Student: This site on bacterial thioredoxin mixes greasy side chains with charged ones and polar backbone. How can an antibody Fv cover the former without leaving the latter short of partners?
The target sequence is: MEVKVHDGNFETEVLDASIPVLVDFYADWCGPCKMMAPAIGELAEEYEGRVKVCKCNVDESMNTAMRYRVQSIPMLCIFKNGEVVFSTVGVTGKEELAARMDAAL
The starting binder is: VH: EVQLQQSGPELVKPGASVKISCKASGYTSTNYVMNWVKQSHGKSLEWIGDIFFKKGITSYNQKFKARATLTVDKSSSTAYMELRSLTSEDSAVYYCVKYAIWESDSDIQIVWGTGTTVTVSS VL: DIVMTQSPASLAVSLGQRATISCRASKSMGDIEELQLHWYQQKPGQPPKLLIYLASKLASGVPVRFSGSGSGTDFTLNIHPVEEEDVATYYCQHNFEETTTFGSGTKLEIK

This is the structural model for those sequences.
């Protein structure tokens, strides 16, 4: 299951997590973000317990979005031990994301 | 066409403060981040901080955090940067820089303001 | 903090030839191939202007003789063929986490 994160819980849910975390930075008005949503949901189920899958609405989480320099969405980041180990901008395929999630394990 | 018009040049004494304005025109969205950048002697560029125009949420370079304050006035489409406790090392041109938030990477727009020269006489 | 090392500091190129400008980030952030990197052109007395974004994407209205490439920590701006209007200083910029950092600049002249 995807976890919704925002400025109030980002530290607890993402930075303090004991497993790698994939964060999907999106907005409700973002068409390409909606295109990726089914694949992100599938990855959340496939990686349950191994990689935490979070989503962060940039309109509701401006401090977090500014911290990670979200200038174009969708933007995806993988966190490990509180640090970014991978990031990408734009629509990214499920297979490429899975490979990067595997590399973070 | 997006344009960022900055306030005019400032001549100030050490220890004083300066507040620079940056007025945006030529676009309708408030979904953008206004950055502020210092350029010393026409060479090095340093990021000071940024502010999300719609919500007023800020982020600062630690070097400037104690002395800089970023604000916005949505009614006038104007962003402000105040820099306090000025020294001669603060003599520079200061730019506002607009970054829009877009749905795809092909839509990234980055627009620079006209620049504001600040001279701190020592 | 990440330091952006730009080289050369100045470059003189004959009209019609290729100018090559390098930008290197000082620190790996895991797989930094996805770092946001932009290139700017600044002519004397003017603010910087965006040329290339996301390492290789050409900004609107920028001539195709400008191109960007690279990944990880090493990025390159190419200008071919160089024209008189290209006399300027060029800066790279990258974003990471809470900060953004610029290169020291490369001044291009026509010899």
């Amino acid at each position: 299951m995807e976890v919704k994160v925002h400025d109030g819980n980002f530290e607890t849910e993402v930075l303090d997590a004991s497993i790698p975390v994939l964060v999907d930075f999106y907005a409700d008005w973002c068409g390409p973000c909606k295109m990726m949503a089914p694949a992100i949901g599938e990855l959340a189920e496939e990686y349950e317990g191994r990689v935490k899958v979070c989503k962060c609405n940039v309109d509701e989480s401006m401090n977090t979005a500014m911290r990670y320099r979200v200038q174009s969405i969708p933007m995806l980041c993988i966190f490990k031990n509180g640090e970014v180990v991978f990031s990408t901008v734009g629509v990214t395929g499920k297979e490429e994301l899975a490979a990067r999630m595997d590399a973070a394990l | 066409e997006v344009q960022l018009q900055q306030s005019g040049p400032e001549l100030v004494k050490p220890g004083a403060s300066v507040k620079i304005s940056c007025k945006a025109s030529g676009y309708t969205s408030t979904n953008y981040v206004m950055n502020w950048v210092k350029q010393s002697h026409g060479k090095s560029l340093e990021w000071i901080g940024d502010i999300f125009f719609k919500k007023g949420i800020t982020s600062y370079n630690q070097k400037f955090k104690a002395r800089a304050t970023l604000t916005v006035d949505k009614s006038s489409s104007t962003a402000y940067m105040e820099l306090r406790s000025l020294t001669s090392e603060d003599s520079a041109v200061y730019y506002c820089v607009k970054y829009a938030i877009w749905e795809s990477d092909s839509d990234i727009q980055i627009v620079w303001g006209t620049g504001t020269t600040v001279t701190v006489s020592s | 903090d990440i330091v952006m090392t730009q080289s050369p500091a100045s470059l003189a190129v004959s009209l019609g030839q290729r100018a090559t400008i390098s930008c290197r980030a000082s620190k790996s952030m895991g797989d930094i191939e996805e770092l946001q990197l932009h290139w700017y052109q600044q002519k004397p007395g003017q603010p910087p202007k965006l040329l290339i974004y996301l390492a290789s994407k050409l900004a609107s209205g920028v001539p195709v003789r400008f191109s960007g490439s690279g990944s990880g920590t090493d990025f390159t701006l190419n200008i071919h063929p160089v024209e008189e209007e290209d006399v300027a200083t060029y800066y790279c910029q990258h974003n990471f986490e809470e900060t953004t950092t610029f290169g020291s600049g490369t001044k291009l002249e026509i010899k």

Tutor: Each burial has to be weighed against the hydrogen bonds to water that it costs. Every structure here, and every verdict on whether binding rises, falls or holds, is computed rather than measured. H: and L: mark the binder's heavy and light chains, target residues have no prefix, and numbering runs sequentially along each chain.

Student: What happens on changing H:aspartate 50 to tryptophan and H:isoleucine 108 to histidine?

Tutor: Computed binding goes down. Neither the starting design, our reference, nor this variant settles into a reliable pose, so contacts cannot explain the effect of these CDR-H2 and CDR-H3 changes.

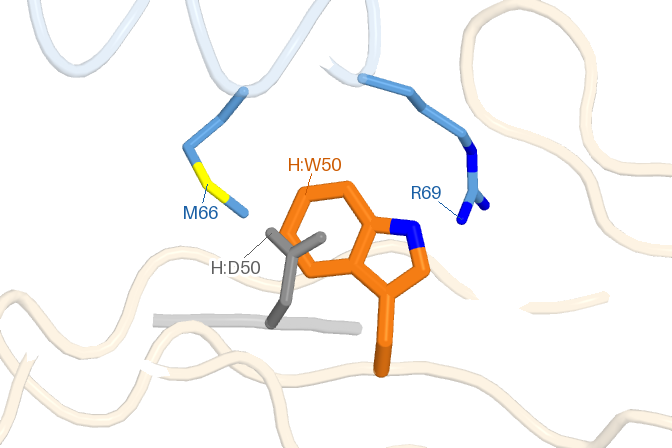
H:aspartate 50 to tryptophan beside Met66 and Arg69, with the old side chain gray, the new one orange and target residues blue. Throughout, dashed lines are the polar contacts of just the one model drawn; the text goes by what most predictions agree on, which may be fewer bonds.

Student: And H:valine 33 to asparagine with H:aspartate 50 to asparagine?

Tutor: Predicted binding is reduced. CDR-H1 loses a hydrophobic group and CDR-H2 a charge, but the placement remains too uncertain to say which matters.

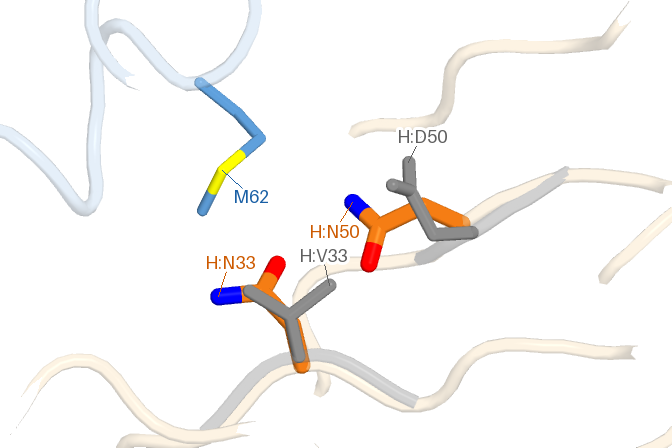
H:valine 33 and H:aspartate 50 to asparagine near Met62, with the old binder laid onto the new pose.

Student: What about H:tyrosine 99 to leucine and L:leucine 54 to isoleucine?

Tutor: This pair also lowers computed binding. It removes a CDR-H3 ring and shifts a branch in CDR-L2, again with no dependable structure to interpret.

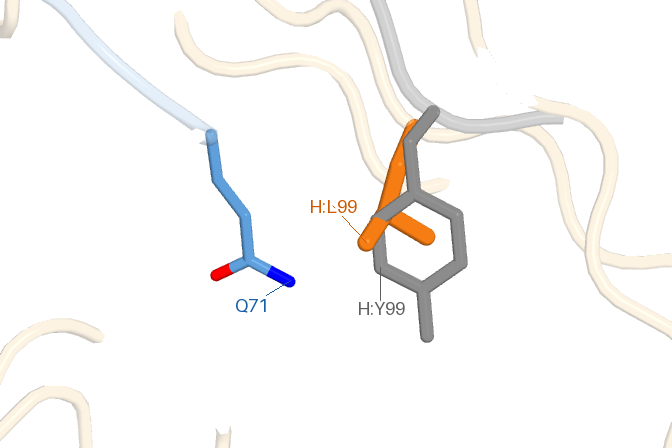
H:tyrosine 99 to leucine near Gln71.

Student: Suppose we change H:threonine 58 to glycine and H:tyrosine 99 to aspartate?

Tutor: Predicted binding is about the same. With both poses unresolved, that says little about what either position prefers. The starting design remains the reference.

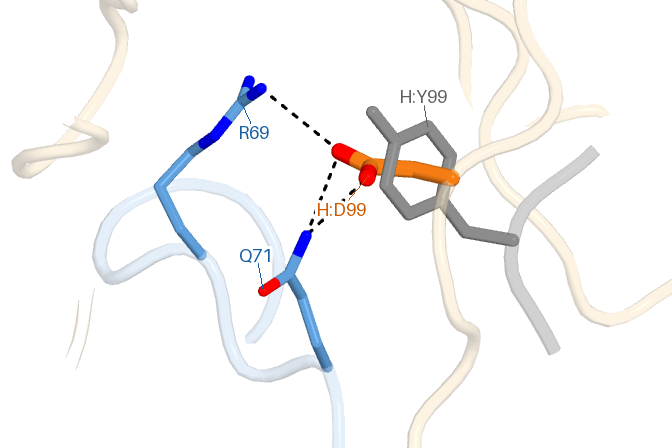
H:tyrosine 99 to aspartate near Arg69 and Gln71.

Student: How about L:leucine 35 to asparagine and L:glutamine 36 to arginine, in CDR-L1?

Tutor: Computed binding goes up sharply, and a credible pose appears. L:Asn35 packs against Thr88 and hydrogen-bonds to it and to the Val89 backbone, along a target strand. L:Arg36 lies against Met75 and Val89 while bonding to the backbone of Tyr68 and Arg69. Arginine plausibly suits this spot because its long stem covers hydrophobic surface while its tip donates to carbonyls. The changes share the credit, and both enter the reference.

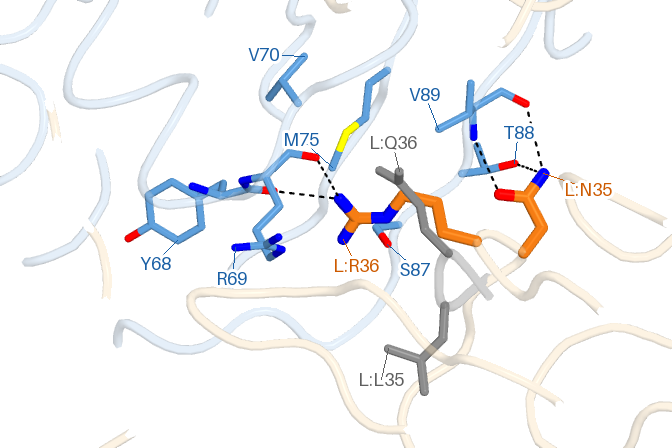
L:leucine 35 to asparagine and L:glutamine 36 to arginine among Tyr68, Arg69, Met75, Thr88 and Val89.

Student: What does H:glutamate 103 to threonine do?

Tutor: It improves predicted binding. This CDR-H3 position keeps its backbone pairing with Gln71 and Ile73 and adds a hydrogen bond to Ser72, so a short hydroxyl side chain seems to fit this target loop better than a long acid. H:Trp102 and H:Asp105 give up backbone bonds to the loop, while L:Glu33 gains one with Val85. The threonine is carried forward.

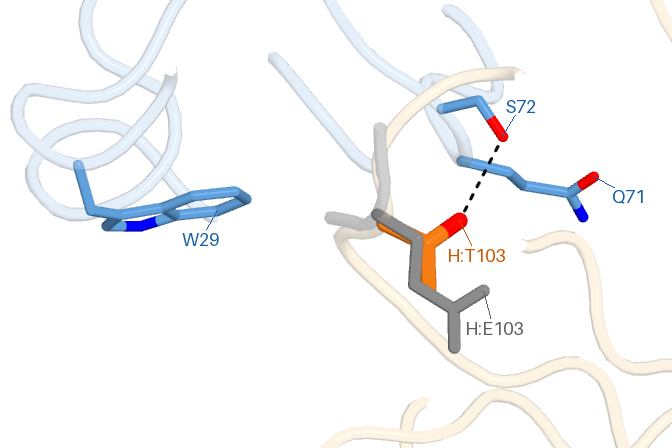
H:glutamate 103 to threonine beside Trp29, Gln71 and Ser72.

Student: What if L:asparagine 35 and L:arginine 36 both go to tyrosine?

Tutor: Computed binding falls steeply. L:Tyr35 packs against Met75, Ser87 and Val89 but lacks the asparagine's hydrogen bonds. L:Tyr36 bonds to the backbone of Gln71 and Ser72 instead of Tyr68 and Arg69. Farther away, H:Ile57 leaves Met62 and Met66. The rings find contacts, but apparently at the expense of the overall fit.

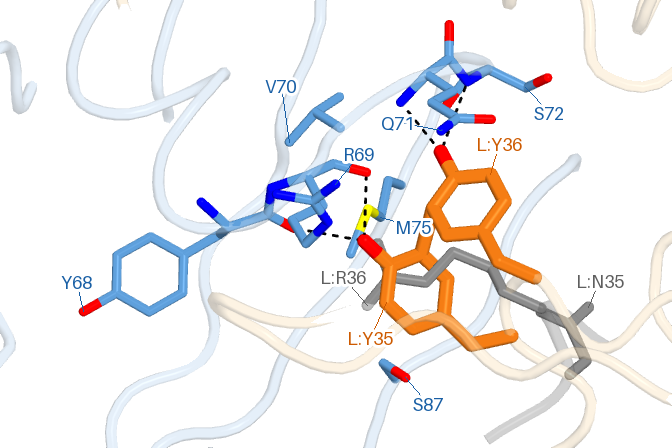
L:asparagine 35 and L:arginine 36 to tyrosine near Tyr68, Arg69, Gln71, Ser72, Met75 and Ser87.

Student: And if the same two both go to glutamate?

Tutor: Predicted binding is greatly reduced, and the pose becomes unreliable. Carboxylates cannot donate hydrogen bonds to backbone carbonyls, and these would crowd more negative charge beside L:Glu33 and L:Glu34. Either could contribute.

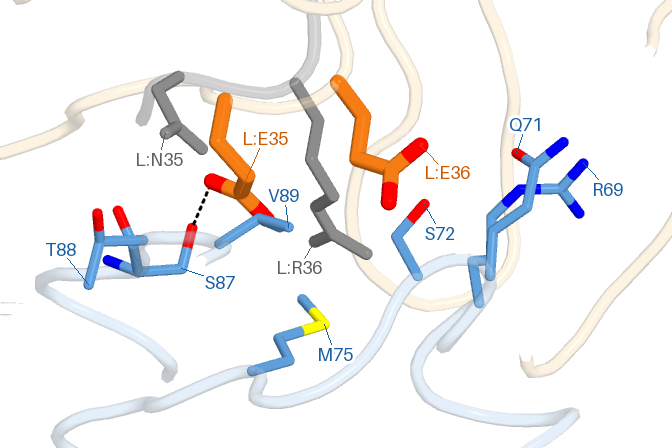
L:asparagine 35 and L:arginine 36 to glutamate near Arg69, Met75, Thr88 and Val89.

Student: What about L:glutamate 33 to glutamine with L:asparagine 35 to serine?

Tutor: Computed binding goes down. L:Gln33 still touches Phe86, but the salt bridge to Arg100 becomes a neutral hydrogen bond, and backbone pairing with Val85 and Ser87 disappears. L:Ser35 bonds to Ser87 instead of Thr88 and Val89. The hold on this strand probably suffers, though either change could be responsible.

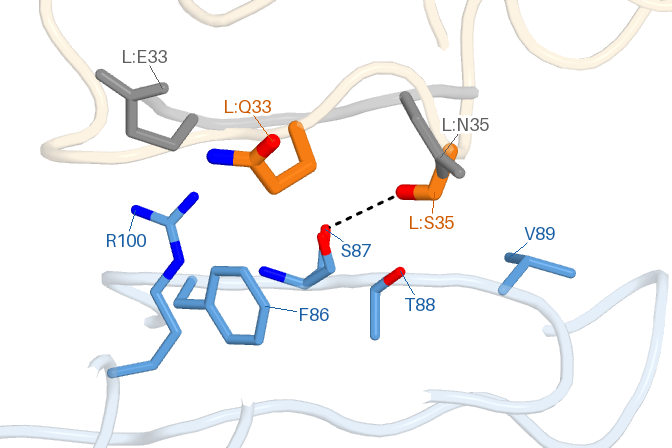
L:glutamate 33 to glutamine and L:asparagine 35 to serine near Phe86, Ser87, Thr88 and Arg100, with the old binder laid onto the new pose.

Student: In CDR-L3, what comes of L:phenylalanine 96 to asparagine and L:threonine 100 to methionine?

Tutor: A large drop in predicted binding. L:Thr100 rests against Arg69, which the methionine only grazes. L:Phe96 has little target contact to lose, so it may instead support its own loop. Distant contacts also vanish, including L:Lys27's salt bridge with Glu83, suggesting a wider disturbance.

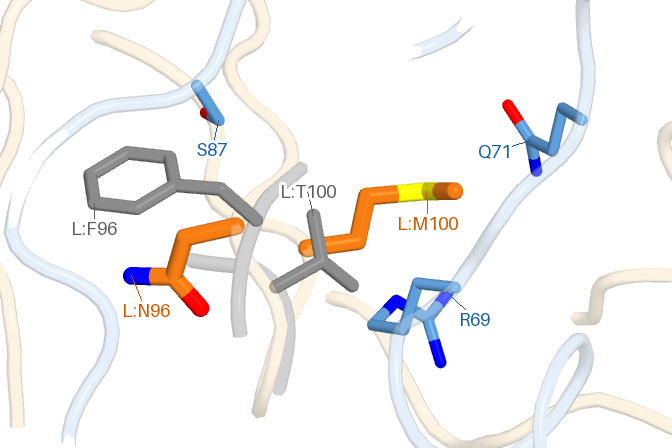
L:phenylalanine 96 to asparagine and L:threonine 100 to methionine near Arg69, Gln71 and Ser87.

Student: How do H:tryptophan 102 to isoleucine and L:arginine 36 to threonine fare?

Tutor: Predicted binding is reduced. The tryptophan spans Trp29, Val58, Met62, Ala65, Val70 and Gln71, a broad, mostly hydrophobic patch. The isoleucine instead packs against Ser72 and takes over H:Thr103's backbone pairing as the pose shifts. L:Thr36 makes no lasting contact. Both replacements look too short for the original jobs.

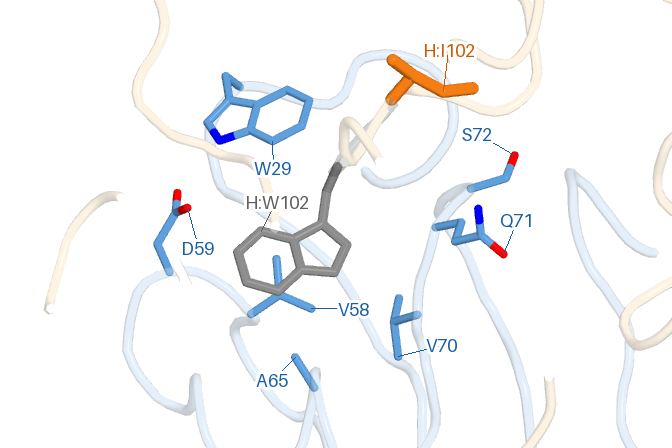
H:tryptophan 102 to isoleucine near Trp29, Val58, Ala65, Val70, Gln71 and Ser72.

Student: And H:serine 104 to isoleucine with L:glutamate 98 to alanine?

Tutor: Computed binding holds roughly steady. The serine only brushes the target, whereas isoleucine packs against Trp29 and Pro32. L:Ala98 trades a salt bridge with Arg67 for a backbone bond, and L:Glu97 takes up the bridge. H:Trp102 also loses some packing. Gains and losses may cancel, and the reference stays.

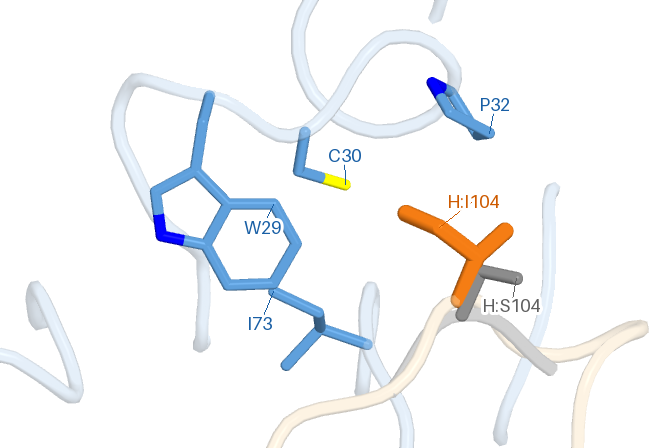
H:serine 104 to isoleucine beside Trp29, Cys30, Pro32 and Ile73.

Student: What about H:lysine 55 to phenylalanine and L:threonine 100 to lysine?

Tutor: Computed binding goes far down, and no trustworthy pose remains. In the reference, H:Lys55 lies against Met62 and L:Thr100 against Arg69. Placing lysine beside that arginine could cause repulsion, but the phenylalanine may contribute too.

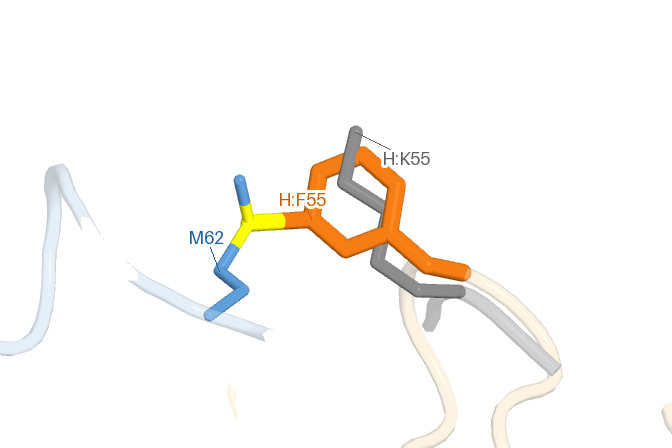
H:lysine 55 to phenylalanine near Met62.

Student: Suppose we take H:aspartate 105 to asparagine and L:asparagine 35 to arginine?

Tutor: That reduces predicted binding. H:Asn105 loses the aspartate's packing against Gly90, and L:Arg35 merely skims Thr88 and Val89, without the asparagine's hydrogen bonds. New bonds from H:Thr103 and H:Ser106 seem not to compensate. Being a donor is apparently not enough at L:35; length may matter too.

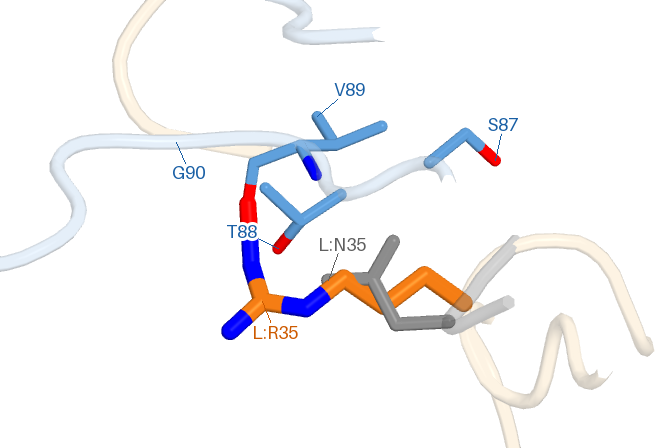
L:asparagine 35 to arginine beside Ser87, Thr88, Val89 and Gly90.

Student: What does H:isoleucine 101 to valine do alone?

Tutor: Predicted binding is essentially unchanged. Both side chains pack against Gln71, so the extra carbon appears dispensable. The reference keeps isoleucine.

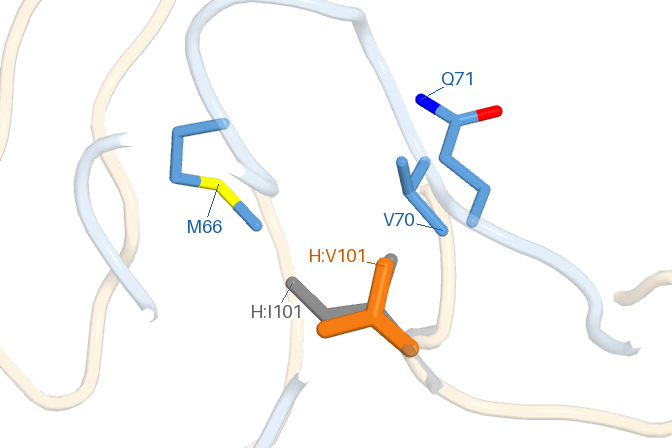
H:isoleucine 101 to valine near Met66, Val70 and Gln71.

Student: And H:phenylalanine 52 to tyrosine?

Tutor: Computed binding goes down. Either ring packs against Met62 and Met66 on the target helix, but with tyrosine, H:Ile57 loses Met62 and L:Asn95 stops packing against Arg69. The hydroxyl gains no bond to the target and may be awkward beside these methionines.

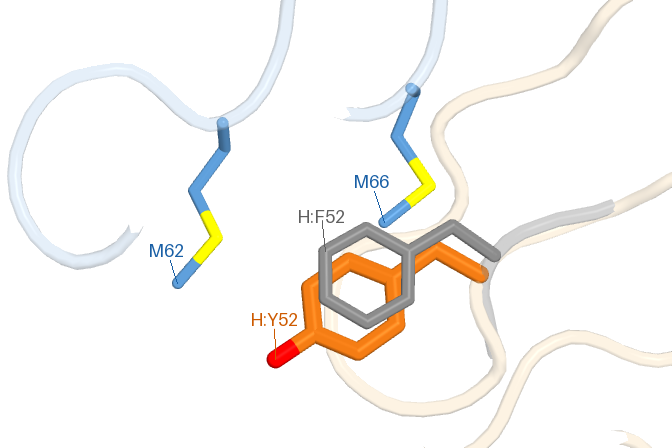
H:phenylalanine 52 to tyrosine beside Met62 and Met66.

Student: What about H:serine 104 to valine and L:glutamate 97 to valine?

Tutor: Predicted binding is improved. H:Val104 packs against Trp29 and Cys30, where serine offered little. L:Val97 keeps the glutamate's contact with Val84 and adds Tyr68. H:Asp105 moves from Gly90 to Pro32 and regains backbone pairing with Ile73. Better hydrophobic cover is a likely reason, though neither valine is isolated, and isoleucine at H:104 brought no net gain in its own pairing. Both changes are kept.

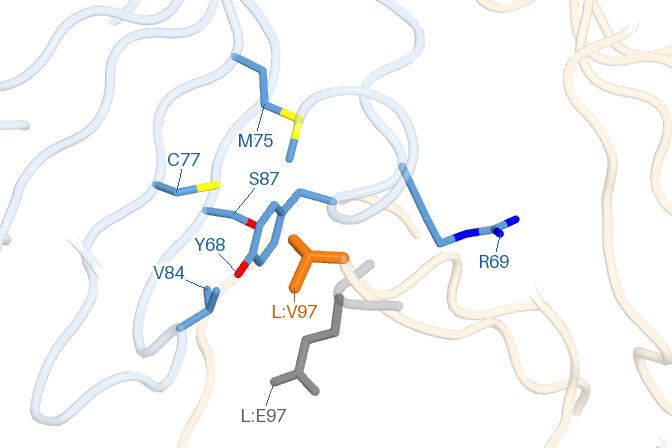
L:glutamate 97 to valine near Tyr68, Arg69, Met75 and Val84.

Student: Which design comes out best overall?

Tutor: This last one, with a confident modelled interface and far better predicted binding than the start. It carries H:Thr103, H:Val104, L:Asn35, L:Arg36 and L:Val97.
Its sequence is: VH: EVQLQQSGPELVKPGASVKISCKASGYTSTNYVMNWVKQSHGKSLEWIGDIFFKKGITSYNQKFKARATLTVDKSSSTAYMELRSLTSEDSAVYYCVKYAIWTVDSDIQIVWGTGTTVTVSS VL: DIVMTQSPASLAVSLGQRATISCRASKSMGDIEENRLHWYQQKPGQPPKLLIYLASKLASGVPVRFSGSGSGTDFTLNIHPVEEEDVATYYCQHNFVETTTFGSGTKLEIK

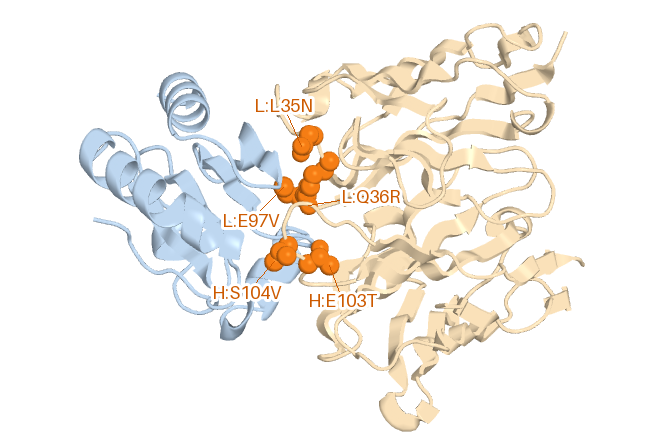
The final complex, with the target pale blue, the binder pale orange and side chains that differ from the start as orange spheres.

Student: So what does this target want from a binder?

Tutor: The predictions favor hydrophobic cover in three places: H:Trp102 and a small branched residue at H:104 around Trp29, H:Phe52 and H:Ile57 over the helix methionines, and L:Val97 by Tyr68 and Val84.

Between them, they favor closely matched polar groups. H:Thr103 bonds to Ser72 and its flanking backbone, while L:Arg36 reaches the backbone of Tyr68 and Arg69. Asparagine fares best among the residues tried at L:35, although its contacts do not persist in the final model. There, H:Asp50, L:Glu98 and L:Glu33 form salt bridges with Arg69, Arg67 and Arg100, respectively.

The predictions argue against a hydroxyl on the H:52 ring. Less certainly, since these changes come in pairs, they also disfavor rings or acids at L:35 and L:36, shrinking H:Trp102 and L:Arg36, and long side chains in place of L:Thr100 beside Arg69.